# Fitting an antibody Fv to the RQC P-site tRNA stabilizing factor

This site on the RQC P-site tRNA stabilizing factor poses a problem of mixed chemistry. A few hydrophobic side chains lie among glutamates, lysines and exposed backbone, so a binder must cover the greasy patches while compensating polar groups for the water they lose.

Target sequence: MNKGIFKQNEICYNQTMRLDKFLKVSRLIKRRPVAKEVADKGRIKINGKLAKSSSDVKFNDTIEIRFGNKIVEVRVAELKEFTRKEDADKMYEMISETRITEEVE

Starting Fv: VH: EVQLVQSGAEVKKPGSSVKVSCKASGGTFRFGELSWVRQAPGQGLEWMGVIIGIRGTTNYAQKFQGRVTITADESTSTAYMELSSLRSEDTAVYYCARKQVGYNRLGSWGQGTLVTVSS VL: NFMLTQPHSVSESPGKTVTISCTRSSGSIGDNQVQWYQQRPGSAPTTVIYEDSKRPSGVPDRFSGSIDSSSNSASLTISGLKTEDEADYYCQSMDYGSYIMVFGGGTKLTVL

The predicted pose of the binder on its target:
């Protein structure tokens, strides 16, 4: 049984979205040029691997965003081209938000 | 670094249920991803399921779907794993393990809880 | 979904080098990062390698991890073996398609 919250319906197979657009529409980063800069400076990982602003985002991907001195991790729950402000946070599941005290070596 | 302390060992009869707790200190569960992993005597590690983030979204391994329920109580920083319809092959040590923020690894493990299922 | 296959056991003498393999059954080993855990009897597992080849603080540099795309496998290599390295070792990776965690079957390392 693969039906549940971790599987999209059958009519949306292999849907992907650019990382910078996903970040903007989901309001994780409100402005697309900012999302592009953050990603292209190596501050974003998808599934543990460094990502670029043009990277494809898929359902269930884990996105880690390093903001200044904190790390935010989310799971991609929906891929929508447009969403209302009050519904934007439904595009992801917040996994964690943690202050970075120093780089860990 | 989060410390995970689990509830004590249990002896159960076949057909019953068990609920194991996992209390976190030094952090909060609502900002994390916590897995339950079991290990039967002499056997390997077997992932059972996960609970994620603020909403407490869960996902379970197919083998346990329908028998396992993972929950969390943010006010006490405690997660629970309940396994129903117990069988002798469910005899195992049950671990909770938390994904370390910023690293792709299970960085904190509870001490394990032995559940023995015997007639 | 995929499986991670490890040898059941390996053994080697103190001071020598051992390599434990972890072969992925389908899809590329390079698609998702591989972790390695060490487990001594009666204890919870601990991380010795994460993200293919990185060591947590406190893990000696004689532990190393690598990926071999041609054999579709990951390897844990332990050089300068010590008797305290005797333990069970598990590889692990995520299956993001179904958001599940996959462990290898485990390898018992004996240091003779």
């Amino acid at each position: 049984m693969n039906k549940g919250i971790f599987k999209q319906n059958e009519i949306c197979y292999n849907q992907t979205m650019r990382l910078d657009k996903f970040l903007k529409v989901s309001r994780l980063i409100k402005r697309r040029p900012v999302a592009k800069e953050v990603a292209d400076k190596g501050r974003i990982k998808i599934n543990g691997k460094l990502a670029k602003s043009s990277s494809d985002v898929k359902f269930n991907d884990t996105i880690e965003i390093r903001f200044g001195n904190k790390i935010v991790e989310v799971r991609v729950a929906e891929l929508k081209e447009f969403t209302r402000k009050e519904d934007a946070d439904k595009m992801y599941e917040m996994i964690s938000e943690t202050r970075i005290t120093e780089e860990v070596e | 670094e989060v410390q995970l302390v689990q509830s004590g060992a249990e002896v159960k009869k076949p057909g019953s249920s068990v609920k194991v707790s996992c209390k976190a200190s030094g952090g909060t569960f609502r900002f994390g991803e916590l897995s339950w992993v079991r290990q039967a005597p002499g056997q390997g590690l077997e992932w059972m399921g996960v609970i994620i983030g603020i909403r407490g979204t869960t996902n379970y391994a197919q083998k346990f779907q329908g028998r396992v329920t993972i929950t969390a109580d943010e006010s006490t920083s405690t997660a629970y794993m309940e396994l129903s319809s117990l069988r002798s092959e469910d005899t195992a040590v049950y671990y909770c393990a938390r994904k370390q923020v910023g690293y792709n690894r299970l960085g904190s493990w509870g001490q394990g809880t032995l559940v023995t299922v015997s007639s | 979904n995929f499986m991670l296959t490890q040898p059941h056991s390996v053994s080697e003498s103190p001071g020598k080098t051992v390599t434990i393999s972890c072969t992925r059954s389908s899809g590329s080993i390079g698609d998702n990062q591989v972790q390695w855990y060490q487990q001594r009897p009666g204890s919870a597992p601990t991380t010795v390698i994460y993200e293919d080849s990185k060591r947590p603080s406190g893990v000696p540099d004689r532990f190393s991890g690598s990926i071999d795309s041609s054999s579709n496998s990951a390897s844990l290599t332990i050089s300068g073996l010590k008797t305290e390295d005797e333990a069970d070792y598990y590889c692990q990776s995520m299956d993001y398609g179904s958001y599940i965690m996959v462990f290898g079957g485990g390898t018992k390392l004996t240091v003779l």

Numbering is sequential along each chain and follows no antibody scheme. Binder residues carry the label VH or VL, and unlabelled residues belong to the target. Every structure and every shift in binding here comes from computation, not measurement. Each step modifies the running best, initially the starting Fv.

## CDR-H2 and CDR-L1

Step 1 makes VH Gly53Asp, and the binder is predicted to be looser than the running best. The glycine sits in CDR-H2, grazing the target strand at Glu93, Met94 and Ile95, while the aspartate variant cannot be placed reliably. A new side chain may crowd that strand, and its negative charge may repel Glu93. Glycine stays.

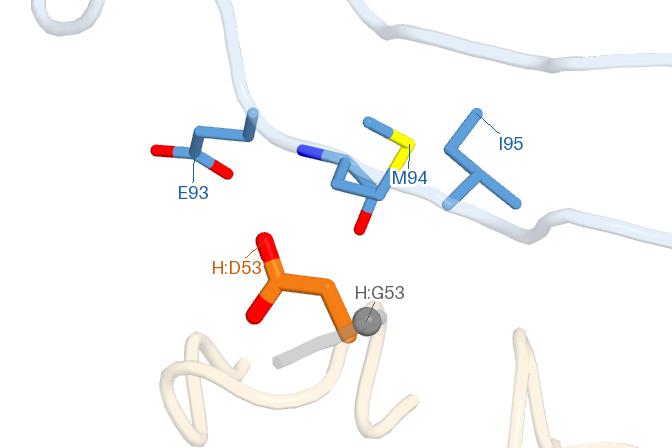
VH Gly53Asp beside Glu93, Met94 and Ile95, with the old residue gray, the new one orange and target residues blue. Dashes in these pictures mark polar contacts in a single prediction; the text counts only contacts that most of the models share.

Step 2 evaluates VL Gly30Val, which is predicted to bind more weakly and is dropped. This CDR-L1 glycine makes a backbone hydrogen bond to Lys49, and with valine no dependable binding arrangement emerges. Valine branches right next to the backbone, so it may disfavor the loop shape that supports this bond.

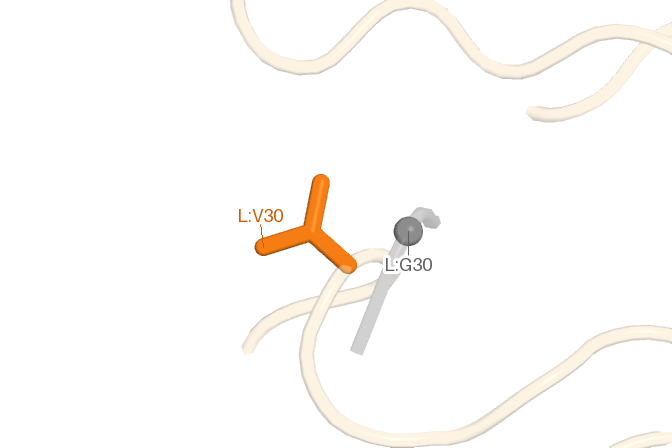
VL Gly30Val, with no target residue near enough to draw.

Once VH Ile54Pro is made in step 3, the modelled interaction is strengthened. Isoleucine only brushes Glu93 and Met94, whereas proline settles against Met94. Its ring offers a compact nonpolar surface to the methionine and may also steady CDR-H2 by restricting the backbone. This variant becomes the running best.

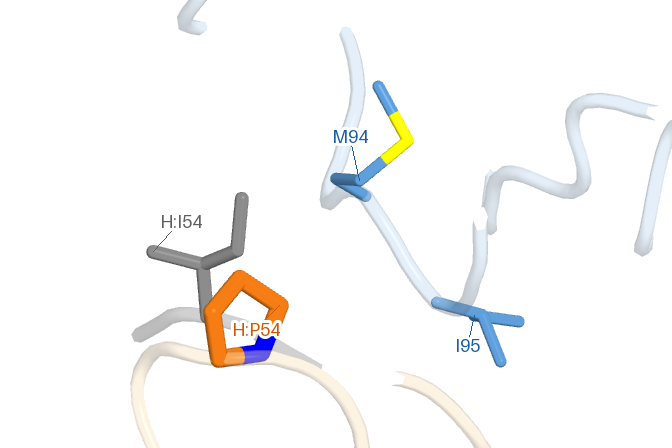
VH Ile54Pro with target Met94 and Ile95.

In step 4, the VL Asp31Ser variant's predicted grip is tighter than before, and serine is carried forward. Both residues make only glancing contact with Lys49, while over in CDR-H3, VH Tyr103 gains packing against Glu105. The local contacts do not explain why removing an acid near a lysine helps.

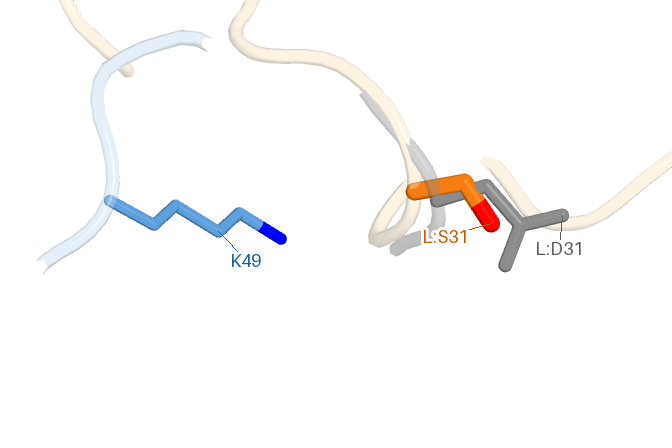
VL Asp31Ser with target Lys49.

## CDR-H1, CDR-L3 and the surface around Phe6

Step 5 introduces VH Glu33Ala, and the binder is expected to be far looser than the running best. The CDR-H1 glutamate merely skims Ile95, yet the alanine variant has no convincing placement on the target. So light a contact cannot account for the loss, though a longer side chain here may support the neighboring loops. Glutamate is kept.

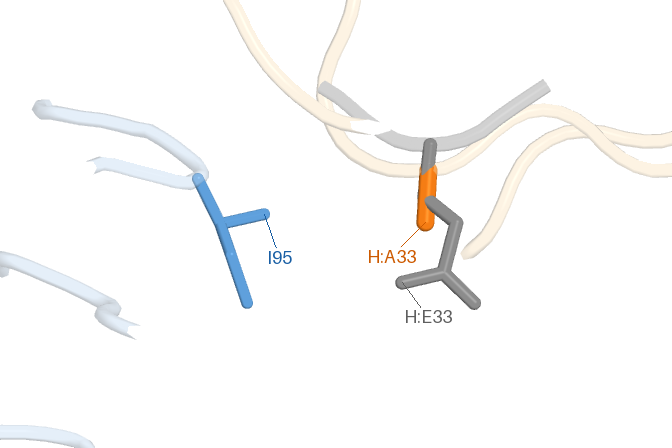
VH Glu33Ala with target Ile95.

Step 6 tests VL Tyr96Thr, which is computed to bind much more weakly and is rejected. The CDR-L3 tyrosine rests against Asn47 and makes a backbone hydrogen bond to Asn60. Threonine keeps the first contact but loses the bond. Meanwhile VH Pro54 leaves Met94, and VH Ile52 picks up Ile95. The aromatic ring's bulk may help position both its own loop and the wider interface.

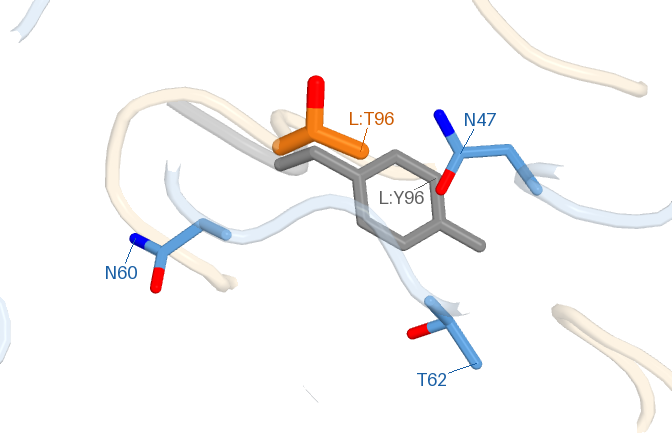
VL Tyr96Thr with target Asn47, Asn60 and Thr62.

With VH Pro54Glu/Asn59Tyr/Tyr103Asn in place in step 7, the predicted interaction is severely undermined. VH Glu54 still lies against Met94, VH Tyr59 trades packing on Phe6 for a hydrogen bond to Arg75, and VH Asn103 replaces packing on Glu105 with a bond to its backbone. VH Arg55 gains contact with Glu93, but VH Ile52 loses Phe6, and VH Thr57 loses both Ile5 and Phe6.

New hydrogen bonds must compete with water, and these probably fail to repay the uncovering of a hydrophobic patch. No single substitution can be blamed, and none is kept.

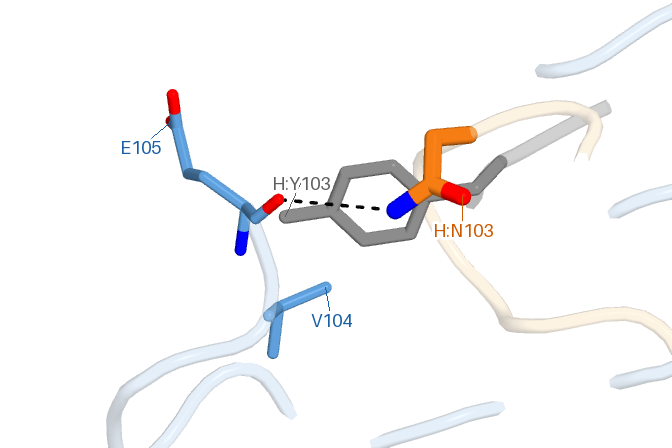
VH Tyr103Asn with target Val104 and Glu105.

In step 8, the VH Arg30Gln/VH Ile52Ala/VL Tyr99Leu variant's computed grip is far looser than before. In the running best, VH Arg30 hydrogen-bonds to the Glu97 backbone, VH Ile52 covers Phe6 and Glu93, and VL Tyr99 lies against Phe6, Asn60 and Arg75. The variant yields no trustworthy complex and is discarded. Shrinking two side chains around Phe6 is a plausible cause, but replacing the arginine could matter too.

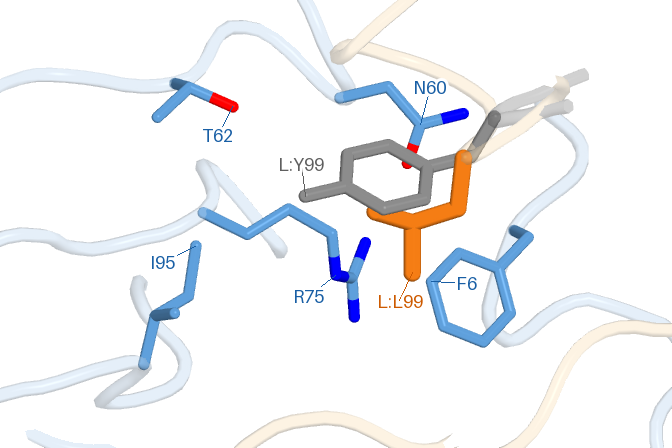
VL Tyr99Leu, with the variant laid onto the earlier design's pose, beside target Phe6, Asn60, Thr62, Arg75 and Ile95.

Step 9 makes VL Ile100Ala, leaving predicted binding on par with the running best. Neither side chain holds a lasting target contact, which suggests that this CDR-L3 position contributes little directly. Elsewhere, VH Arg55 gains a salt bridge with Glu93 while VH Tyr103 loses its packing on Glu105, and the two may offset each other. Isoleucine stays.

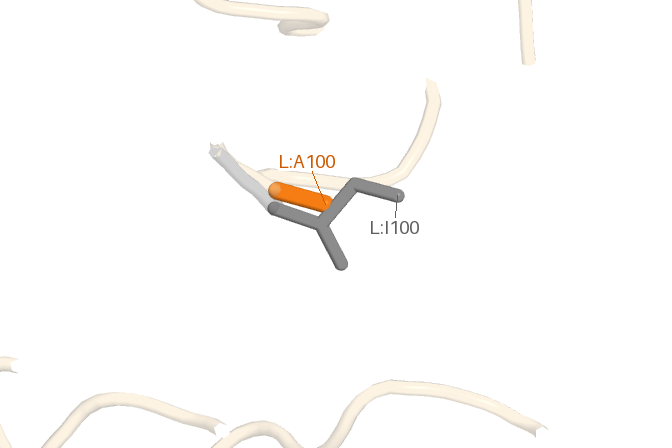
VL Ile100Ala, with no target residue within drawing range.

## CDR-H3 and the acidic tail

Step 10 evaluates VH Gln100Lys, which is predicted to bind about as strongly as the running best. Glutamine hardly reaches Glu105, the target's last residue, whereas lysine lies against it and forms a salt bridge. A charge pair at a chain end may earn little, because both partners give up water and mobility to make it. The substitution is not adopted.

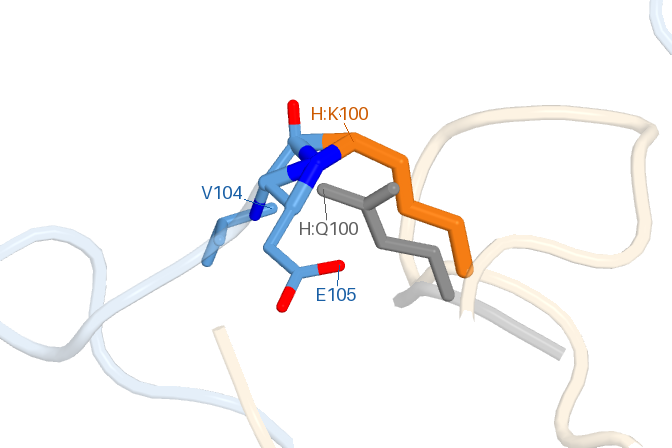
VH Gln100Lys with target Val104 and Glu105.

## The Gly48 loop and the Glu93 strand

Once VL Gln33His is made in step 11, the modelled interaction is undermined. The CDR-L1 glutamine fits against Gly48 and Lys49 and hydrogen-bonds to the Gly48 backbone. Histidine preserves the packing without the bond, perhaps because its rigid ring cannot put a polar atom where the flexible amide does. Glutamine remains.

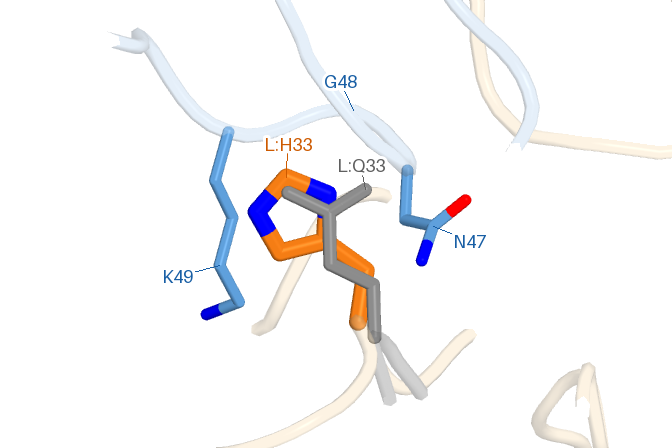
VL Gln33His with target Asn47, Gly48 and Lys49.

In step 12, the VH Arg55Asn variant's predicted grip is much looser than before. This CDR-H2 arginine forms a salt bridge with Asp89 in the starting design, but in the running best it only grazes Glu93. With asparagine, the complex cannot be modelled with confidence. The direct contact leaves this unexplained, although a long, positive side chain may suit the acidic surroundings even without a fixed partner. Arginine is retained.

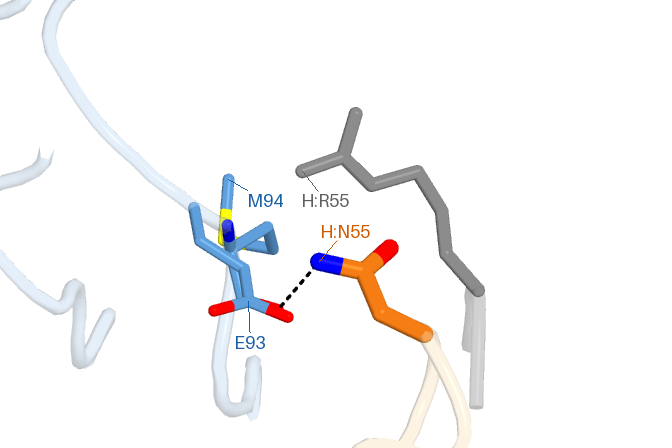
VH Arg55Asn with target Glu93 and Met94.

Step 13 combines VH Phe31Ile/VH Glu33Leu/VL Gln33His, and the binder is expected to be looser than the running best. VH Ile31 loses the phenylalanine's faint contact with Ile95, VH Leu33 skims Ile95 as glutamate does, and VH Ile52 gains packing there. VL His33 again lacks the bond to Gly48. Since histidine alone is unfavorable, it may account for the decline, leaving the effects of the VH substitutions unresolved. All three are dropped.

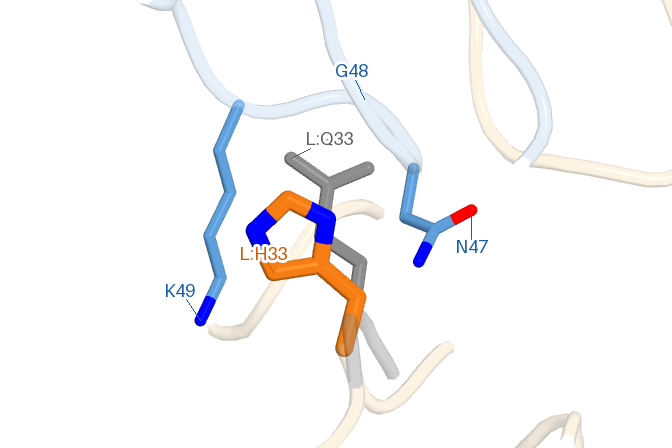
VL Gln33His in the combined variant, with target Asn47, Gly48 and Lys49.

## CDR-H3 across Glu73, Thr98 and Glu103

Step 14 tests VH Gly102Asn, which is computed to bind about as strongly as the running best. Glycine lightly touches Glu64 and Glu73, while asparagine makes a backbone hydrogen bond to Lys45 and leans on Ile71. There seems to be room for a side chain, but the cost of shielding its amide from water may cancel the new contacts. Glycine stays.

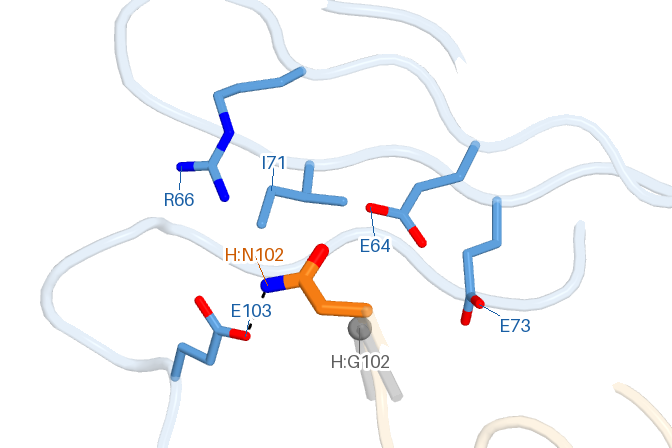
VH Gly102Asn with target Glu64, Arg66, Ile71, Glu73 and Glu103.

Once VH Phe31Leu/VH Val101Pro/VL Gly30Glu is made in step 15, the predicted interaction is strengthened, and the variant becomes the running best. VH Leu31 gives up the marginal contact with Ile95. VH Pro101 keeps valine's packing on Thr98 and extends it to Glu103, possibly while stiffening CDR-H3.

VL Glu30 preserves the backbone hydrogen bond to Lys49. That position therefore does not require glycine, and valine's earlier difficulty may lie in its branching. The proline is a tempting explanation for the gain, but no variant isolates it.

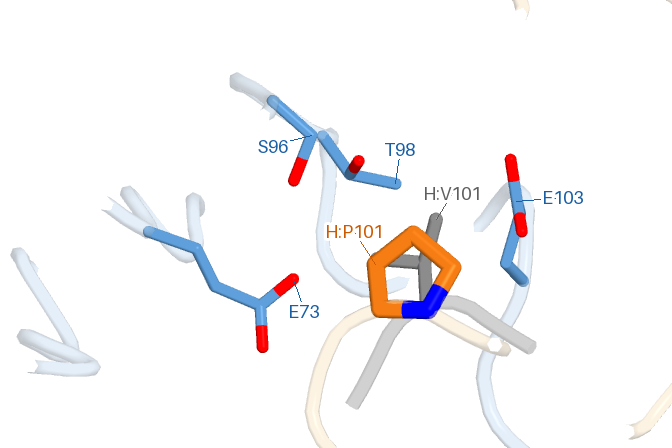
VH Val101Pro with target Glu73, Ser96, Thr98 and Glu103.

In step 16, the VH Arg105Pro variant's modelled grip is looser than before. Arginine only just reaches target Glu105, and proline has no persistent contact, but the binder shifts on the target. VH Arg55 gains a hydrogen bond to the Tyr92 backbone, and VH Tyr103 meets Asn47 and Gly48. In exchange, VH Pro54 leaves Met94, and Glu103 loses both its salt bridge with VH Arg98 and its packing with VH Pro101. Proline here probably reshapes CDR-H3 at the expense of established contacts, and arginine is kept.

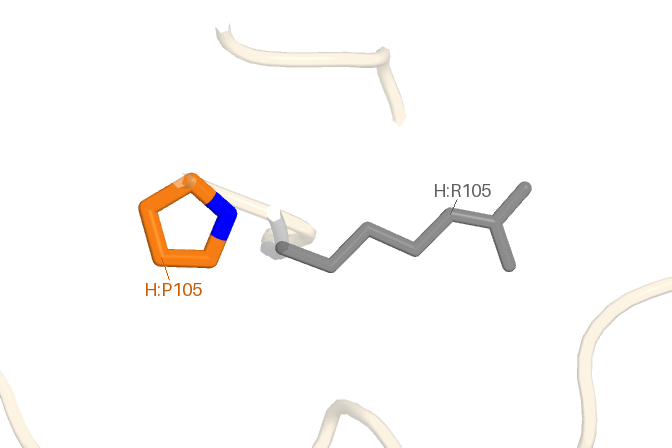
VH Arg105Pro, with the old binder laid onto the new pose and no target residue near enough to draw.

## The whole interface

The best design overall comes from step 15 and carries VH Phe31Leu/Ile54Pro/Val101Pro with VL Gly30Glu/Asp31Ser. It is predicted to bind far better than the starting Fv, with moderate confidence in the modelled interface.

Final Fv: VH: EVQLVQSGAEVKKPGSSVKVSCKASGGTFRLGELSWVRQAPGQGLEWMGVIIGPRGTTNYAQKFQGRVTITADESTSTAYMELSSLRSEDTAVYYCARKQPGYNRLGSWGQGTLVTVSS VL: NFMLTQPHSVSESPGKTVTISCTRSSGSIESNQVQWYQQRPGSAPTTVIYEDSKRPSGVPDRFSGSIDSSSNSASLTISGLKTEDEADYYCQSMDYGSYIMVFGGGTKLTVL

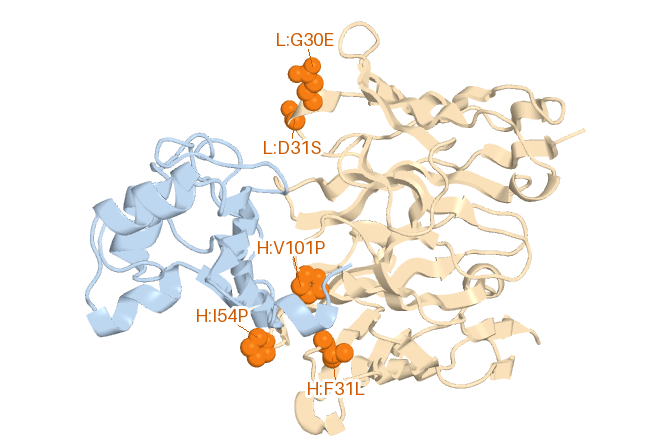
The final complex, with the target pale blue, the binder pale orange and side chains that differ from the start as orange spheres.

The predictions favor keeping Phe6 covered by nonpolar VH Ile52 and aromatic VL Tyr99, alongside the smaller VH Thr57 and VH Asn59, with the threonine also hydrogen-bonding to Glu93. They favor proline at VH 54 against Met94 and, as part of a combination, at VH 101 against Thr98 and Glu103. Around Asn47 and Gly48, they prefer the ring of VL Tyr96 and the amide of VL Gln33, with serine at VL 31 and a backbone at VL 30 that can bond to Lys49. Positive VH Arg98 and VH Lys99 pair with Glu103 and Glu73, though neither is tested by substitution.

The models disfavor aspartate at VH 53, valine at VL 30, histidine at VL 33 and proline at VH 105. They also strongly penalize shortening VH Glu33 to alanine or VH Arg55 to asparagine, however slight those residues' contacts look. Extra polar contacts from CDR-H3 bring no clear predicted gain, so the better prospect is to improve the fit while preserving the existing packing and backbone hydrogen bonds.